# Reshaping a minibinder against a bacterial N-acetyltransferase domain-containing protein

The target is a bacterial N-acetyltransferase domain-containing protein, and the sequence used here may be a single domain of it. The site spans helices, strands and loops, with aromatic and other hydrophobic side chains alongside both acidic and basic ones.

Target sequence: MEIRIQKPTSADFPFIEWLWADKATTEVLGGPFTFPEEMRADWLKSKNLTANAYFIIKKGSESVGEVSFRDFEKGTAWLNIKVAARFRGQQIAQKAMQLFLDFFQNECAGIVMLDEVRQENKAGIAFLLKFGFKIIEEREQTVLLKWIKAAGKEESNE

Starting minibinder, 81 residues: EREVPARIVRFRRPDAIIFVVVVDDLFFIVAVREDGDVLFIDDGGRVFDRERLGDVRLDRRYRVRAFREDGRWRLRVERDD

In silico complex, binder last:
């Protein structure tokens, strides 16, 4: 099935709310979390502003995750990516990340993507390293990772 | 550090007070749990900070304030008696 990223609509809230509350998906992120349903419209509006971008990850017609950035400023932004636990190991995060970073670079003039990942989320850290992020700081409970435009080319000789 | 005006919306849950903090087009979530844990959650649903508050009661008032510090966001929770 083809992996795509797609802008959310209000019809996506059942999936988003399920994803945030799914223990298997979110425990390594500090979850599960109850999405504040009273704030649905305000939250959705915030994802269409210039400093933020948010997409649902689709596998065919099925919603399988989300990918987003926040706090965009001078070419730098902060990453979020979640793939539902039952879809892990299928290269879904890798394919979605490629599409998302293409959007970030080509449509937003993005240069640097940052992510701060909990130390216990070994799979998340490993994923980011394999995709070309570099660890730039280790903190007590987290690791700060950085992706720079063209970093994949430097690590992936033809 | 600089305090930044934020819109705060409060919700009560059976075991926590939930604050949604809207600042500079970002949503943050602060969960003040009855057991004294305070979780600071970004709008991607990830805990980015954590602290302890003593003597939490769900019928008490708490205030959340937002600060910008060296390119990062910091949220603080205090009693608002």
């Amino acid at each position: 099935m083809e992996i795509r990223i797609q802008k959310p609509t209000s019809a996506d809230f059942p999936f988003i709310e399920w994803l945030w509350a799914d223990k298997a998906t979110t425990e390594v992120l500090g979850g599960p979390f109850t999405f504040p349903e009273e704030m649905r419209a305000d939250w959705l509006k915030s994802k269409n502003l210039t400093a933020n971008a948010y997409f649902i990850i689709k596998k065919g017609s099925e919603s399988v995750g989300e990918v987003s950035f926040r706090d965009f400023e001078k070419g730098t932004a902060w990453l979020n990516i979640k793939v539902a636990a039952r879809f892990r190991g299928q290269q879904i995060a890798q394919k979605a990340m490629q599409l998302f970073l293409d959007f970030f670079q080509n449509e937003c003039a993005g240069i640097v993507m940052l992510d701060e990942v909990r130390q216990e989320n070994k799979a998340g850290i490993a994923f980011l390293l394999k995709f070309g992020f570099k660890i730039i700081e280790e903190r007590e409970q987290t690791v700060l990772l950085k992706w720079i435009k063209a970093a994949g080319k430097e690590e992936s000789n033809e | 550090e600089r305090e930044v005006p934020a819109r705060i919306v409060r919700f009560r849950r059976p075991d926590a007070i939930i604050f949604v903090v809207v600042v500079d087009d970002l949503f943050f979530i602060v969960a003040v749990r009855e057991d004294g844990d305070v979780l600071f959650i970004d709008d991607g649903g990830r805990v980015f900070d954590r602290e302890r508050l003593g003597d939490v009661r769900l019928d008490r008032r708490y205030r959340v304030r937002a600060f910008r510090e060296d390119g990062r966001w910091r949220l603080r929770v205090e009693r608002d008696d």

All structures and binding outcomes below are computed predictions, and none comes from an experiment.

In the starting complex, the binder's Val9, Phe11, Val20 and Phe27 gather around target Met39, while binder Arg13, Asp43 and Arg46 form salt bridges with target Glu38, Lys47 and Asp115, respectively. Each variant is built on the current lead, the best design so far, and compared with it.

## Variant 1: D43Q

D43Q, in a binder loop, gives a poorer predicted binder than the starting design. Asp43 pairs with target Lys47, whereas the glutamine variant cannot be placed reliably on the target. Glutamine can hydrogen bond but has no charge, so losing the salt bridge is a plausible cause. The swap is dropped.

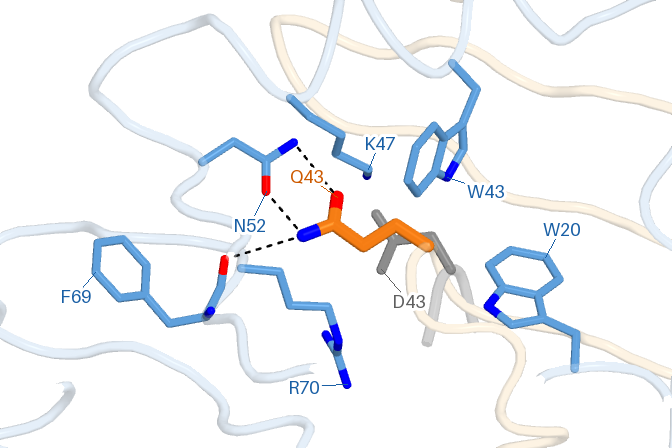
D43Q near target Trp43, Lys47 and Arg70, with the old side chain in gray, the new one in orange and target residues in blue. The close-ups each come from a single predicted structure, whose polar contacts are dashed; the text counts only contacts that most of the models share.

## Variant 2: D43L and W73Y

Combining D43L with W73Y, on strand 7, also ranks worse. Leucine cannot replace the charge pairing with target Lys47, and tyrosine may not reproduce the hydrogen bond from binder Trp73 to target Asp71. No dependable complex emerges, and the two effects cannot be separated. Neither swap is kept.

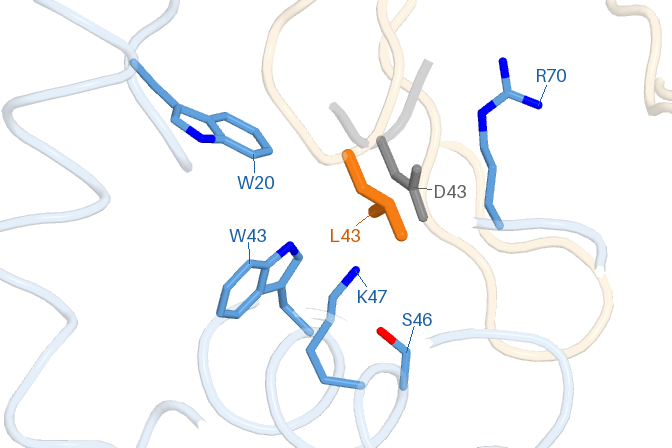
D43L beside target Trp43, Ser46, Lys47 and Arg70.

## Variant 3: L26I and D42L

With L26I on strand 3 and D42L in a loop, the design ranks about the same. Binder Leu26 rests against target Asp71, which isoleucine only grazes. Binder Leu42 still lies against target Arg70 but gives up aspartate's salt bridge, and binder Arg46 loses its hydrogen bond to the backbone of target Leu79. These polar links appear dispensable in this setting. The starting design remains the current lead.

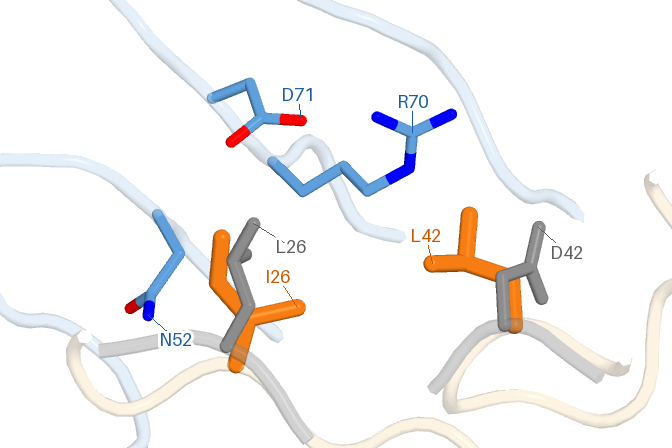
L26I and D42L with target Asn52, Arg70 and Asp71.

## Variant 4: F11W

F11W, on strand 1, is computed to be unfavorable. Phe11 sits against Glu38 and Met39 on a target helix, and with tryptophan the model finds no convincing arrangement. The larger ring system may fit that surface poorly, and Phe11 stays.

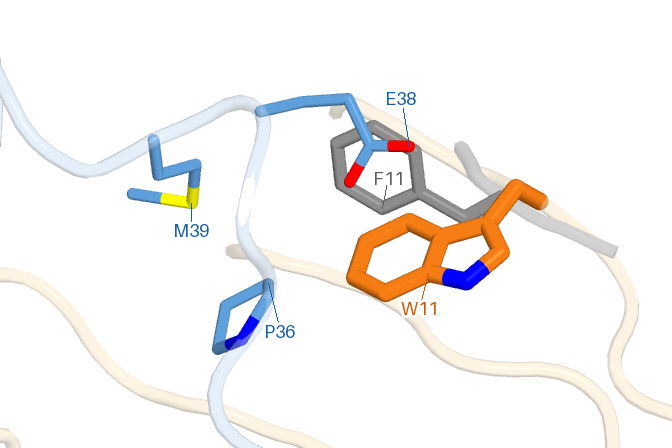
F11W next to target Pro36, Glu38 and Met39.

## Variant 5: V9F and F27Y

V9F and F27Y together make a far better predicted binder. On strand 1, Phe9 meets target Met39 as valine does, but offers an aromatic face, generally a good partner for methionine. On strand 3, Tyr27 keeps phenylalanine's contacts with target Met39, Asp42, Trp43 and Ser46 and adds Phe35.

Binder Ile29 also reaches target Phe35, and the backbone of binder Asp25 gains a hydrogen bond to target Ser46. Salt bridges from binder Arg7, Asp42 and Arg68 to target Asp42, Arg70 and Glu73, respectively, disappear. Fuller packing seems to outweigh those losses, though neither swap can be credited alone. Both enter the current lead.

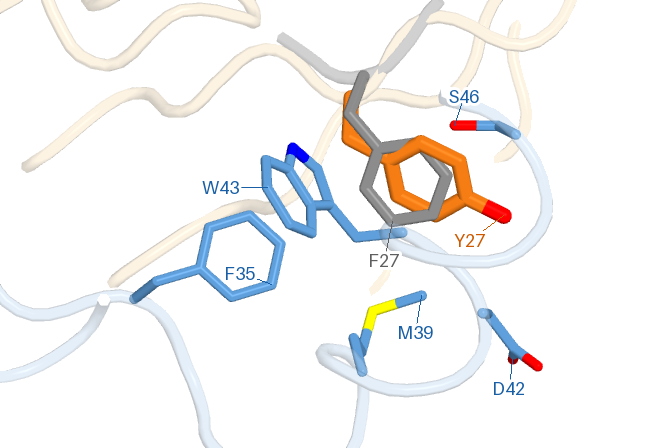
F27Y among target Phe35, Met39, Asp42, Trp43 and Ser46.

## Variant 6: F9V and D25E

Pairing the reversal F9V with the loop swap D25E leaves the design far less likely to bind, by the model. In the current lead, Phe9 contacts target Met39 and the Asp25 backbone bonds to target Ser46. The variant has no trustworthy placement for comparison. Removing the ring may be costly, but this pair does not isolate it. Both swaps are discarded.

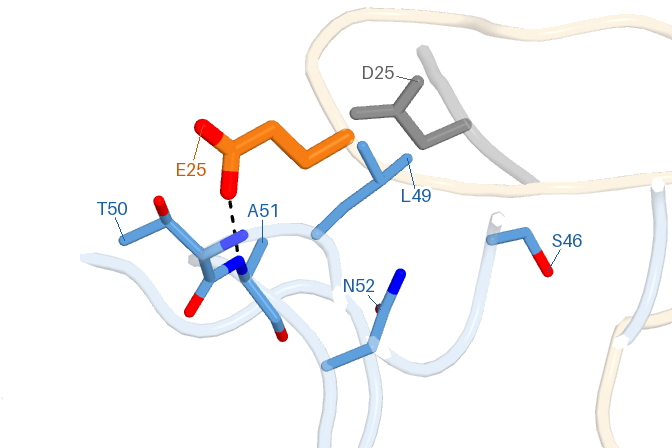
D25E near target Ser46, Leu49, Thr50, Ala51 and Asn52.

## Variant 7: D43P and V47R

The loop swaps D43P and V47R rank far worse and are not kept. Binder Asp43 has a salt bridge to target Lys47 and a backbone hydrogen bond to target Trp43. Proline instead bonds to Lys47 through its backbone and leans on target Arg70.

Binder Val47 touches target Gly30 and makes a backbone-to-backbone hydrogen bond with target Leu29. Arginine loses that bond, contacts target Trp20, Thr26 and Leu29, and bonds to the backbones of target Trp20 and Gly31. It also brings a positive charge close to target Lys82. Repulsion and the lost anchors may outweigh the added contacts.

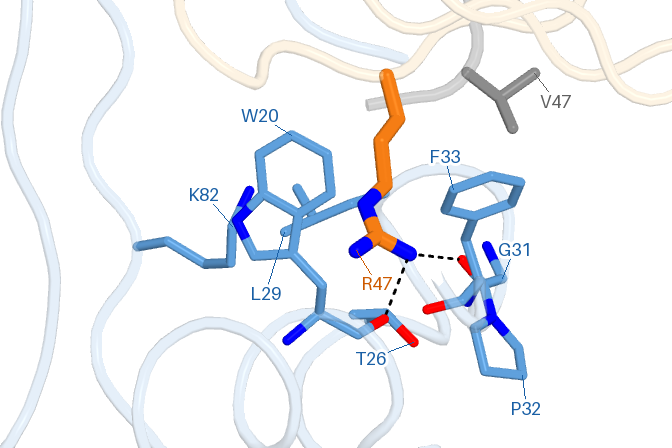
V47R with target Trp20, Thr26, Leu29, Gly31 and Lys82.

## Variant 8: F9W and R33L

F9W with R33L is computed to be strongly unfavorable. Binder Phe9 lies against target Met39, while Arg33, on strand 3, has no consistent target partner. The variant's bound position is uncertain, so contacts cannot explain the result. Tryptophan might be too bulky, or leucine might disturb the binder itself. The current lead stands.

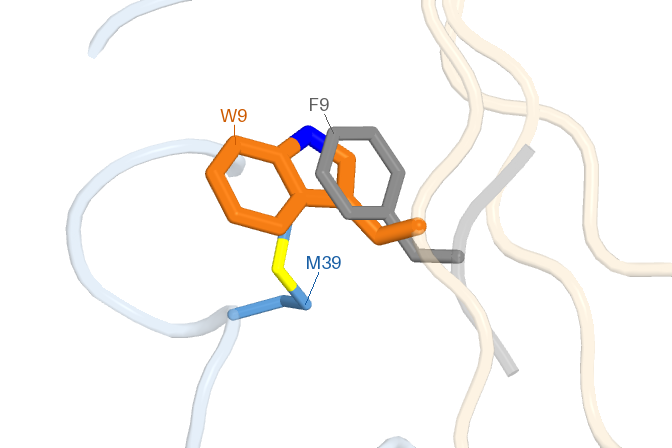
F9W beside target Met39.

## Variant 9: V22I and D25Q

The variant carrying V22I and D25Q is a poorer predicted binder. On strand 2, valine and isoleucine alike only brush target Met39. Binder Gln25 contacts target Leu49, and its backbone hydrogen bond moves from target Ser46 to Asn52. Elsewhere, binder Arg72 loses contact with target Trp78. These shifts offer no clear explanation, and neither swap carries forward.

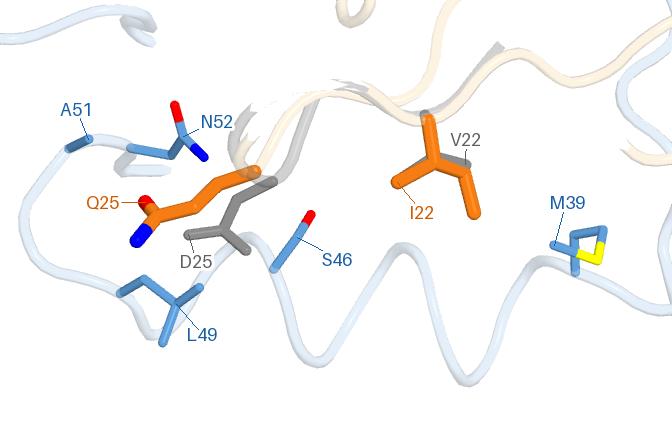
D25Q and V22I with target Met39, Ser46, Leu49 and Asn52.

## Variant 10: D25E and L39R

D25E, now paired with L39R, ranks better. Binder Glu25 preserves the negative charge and the backbone bond to target Ser46, and the longer residue reaches target Leu49. On strand 4, Leu39 has no lasting target contact, whereas arginine hydrogen bonds to the backbone of target Pro32.

Either swap could contribute, and both join the current lead. Since glutamate is tolerated here, F9V becomes the likelier culprit in variant 6.

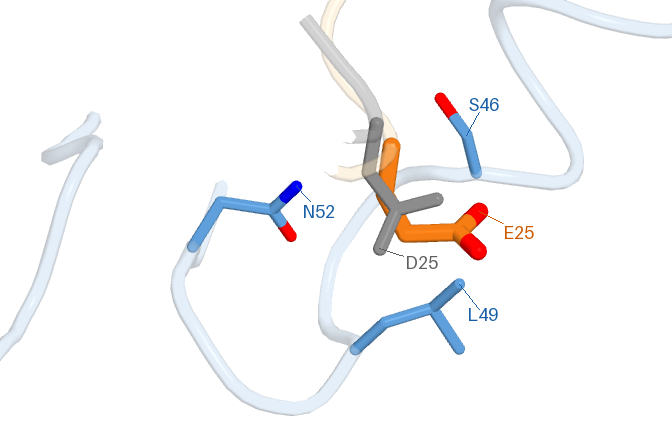
D25E alongside target Ser46, Leu49 and Asn52.

## Variant 11: I29F

I29F, on strand 3, makes the design more likely to bind, by the model. Isoleucine contacts target Phe33 and Phe35, and phenylalanine extends that reach to target Trp20 and Pro36. A broad ring probably suits this patch of aromatic residues and proline.

The gain comes even though binder Val20 loses target Pro36, binder Tyr27 loses target Phe35, and binder Arg39 loses its bond to target Pro32. As the only swap, I29F earns the credit and becomes part of the current lead.

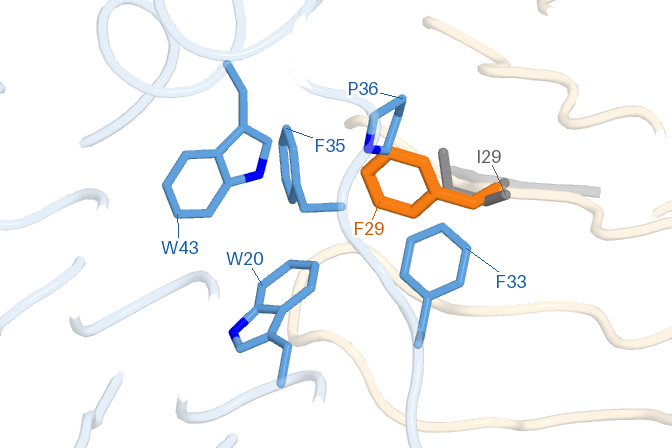
I29F among target Trp20, Phe33, Phe35 and Pro36.

## Variant 12: R72F

R72F, on strand 7, is computed to be roughly neutral. Arginine forms salt bridges with target Glu116 and Glu137 but sits near the like charge of target Arg139. Phenylalanine instead nestles against target Trp78, Glu116, Arg139 and Leu144. New packing and relief from repulsion may balance the lost bridges. Arg72 is retained.

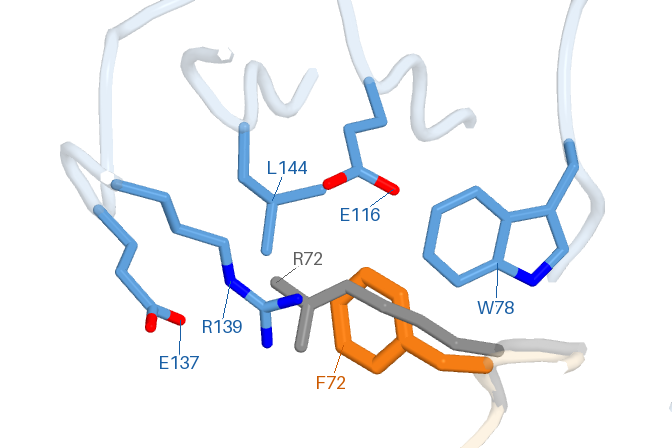
R72F with target Trp78, Glu116, Glu137, Arg139 and Leu144.

## Variant 13: L26K

L26K yields a poorer predicted binder. Leucine lies along target Arg70, while lysine forms a salt bridge with target Asp71. Meanwhile, binder Glu25 loses its hydrogen bonds to target Thr50 and Ala51, and binder Arg46 ends up near the positive charge of target Arg70. The new bridge apparently fails to repay these costs, and Leu26 stays.

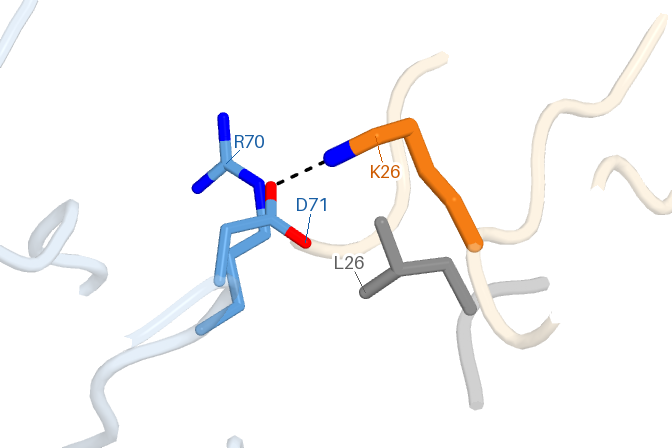
L26K next to target Arg70 and Asp71.

## Variant 14: R68L

After R68L, on strand 6, the design ranks about level with the current lead. Arginine's salt bridge to target Asp71 vanishes, and leucine finds no regular partner. That bridge seems to contribute little, as is common for charge pairs exposed to water. The swap is not adopted.

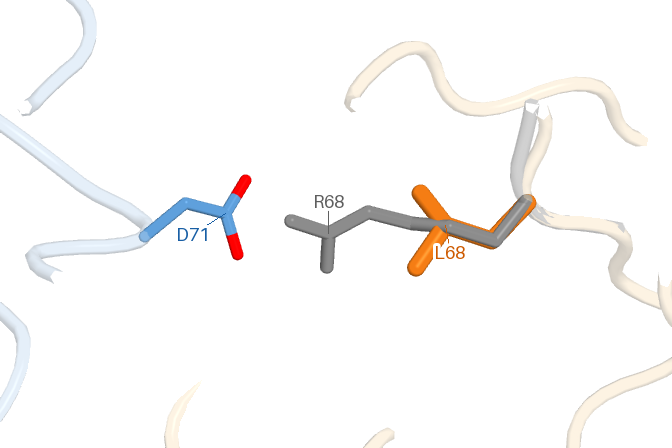
R68L near target Asp71.

## Variant 15: F29L and R46Y

With F29L and the loop swap R46Y, the design is less likely to bind, by the model. Binder Leu29 keeps target Phe35 but gives up Trp20, Phe33 and Pro36. Binder Tyr46 still touches target Leu29 and adds target Arg118, yet lacks arginine's salt bridge to target Asp115 and hydrogen bond to the backbone of target Leu79. Either set of losses could explain the decline, and both swaps are dropped.

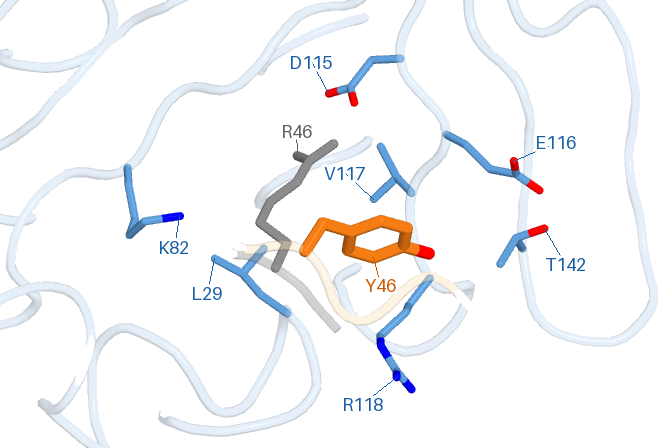
R46Y with target Leu29, Asp115 and Arg118.

## Variant 16: R46M and R68F

R46M plus R68F ranks worse. Binder Met46 contacts target Leu29, Glu116 and Arg118 but, like tyrosine, forfeits the links to target Asp115 and Leu79. Binder Phe68 loses the bridge to target Asp71 without a stable replacement, and binder Glu25 loses part of its hold on target Thr50 and Ala51. Because R68L alone changes little, R46M is the more probable cause, although it is not isolated. Neither swap is kept.

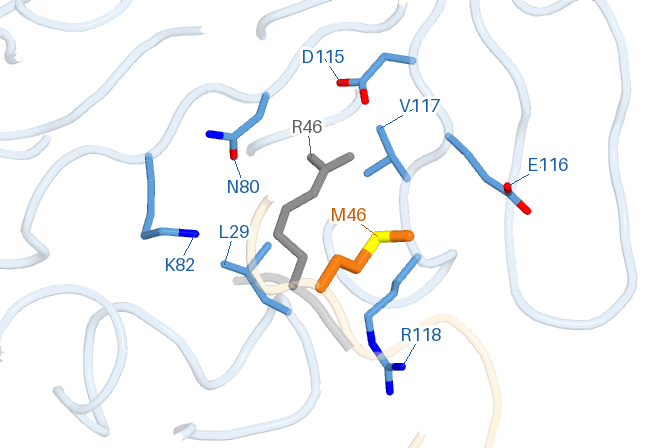
R46M beside target Leu29, Asp115, Glu116 and Arg118.

## The final design

The best design overall is variant 11, which carries V9F, D25E, F27Y, I29F and L39R. It is a far better predicted binder than the starting design, and its interface is modelled with confidence.

Final sequence: EREVPARIFRFRRPDAIIFVVVVDELYFFVAVREDGDVRFIDDGGRVFDRERLGDVRLDRRYRVRAFREDGRWRLRVERDD

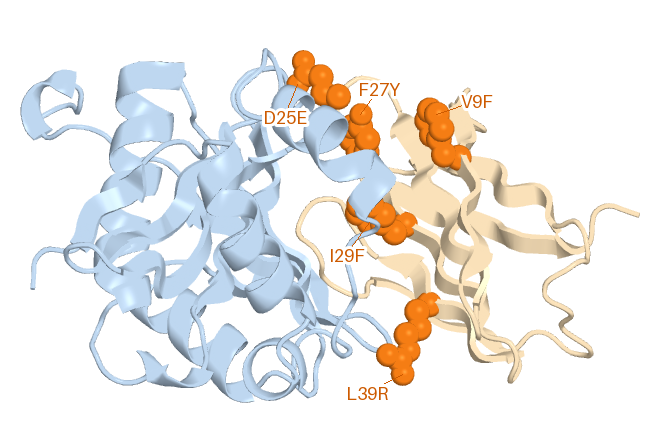
The whole final complex, with the target in pale blue, the binder in pale orange and side chains that differ from the start as orange spheres.

## What this target wants from a binder

The predictions favor an aromatic center on the binder's strands. Phe9 and Phe11 cover target Met39, Tyr27 lies along the target helix from Met39 to Ser46, and Phe29 spans target Trp20, Phe33, Phe35 and Pro36. Phe29 is the only gain traced to a single swap, while Phe9 and Tyr27 are supported as a pair.

Around that center, the favored design uses charged loop residues: Glu25 hydrogen bonds to target Thr50, Ala51 and Asn52, Asp43 pairs with target Lys47, and Arg46 pairs with target Asp115. It also keeps nonpolar Leu26 against target Arg70, and the backbone of Val47 bonded to target Leu29. Binder positions 68 and 72 look more permissive, since each can lose its salt bridging with little predicted change.

The predictions argue against tryptophan at binder position 11, lysine at 26 and removing the negative charge at 43. With less certainty, because the swaps come in pairs, they also discourage valine or tryptophan at 9, leucine at 29, an uncharged residue at 46, and arginine at 47 near target Lys82.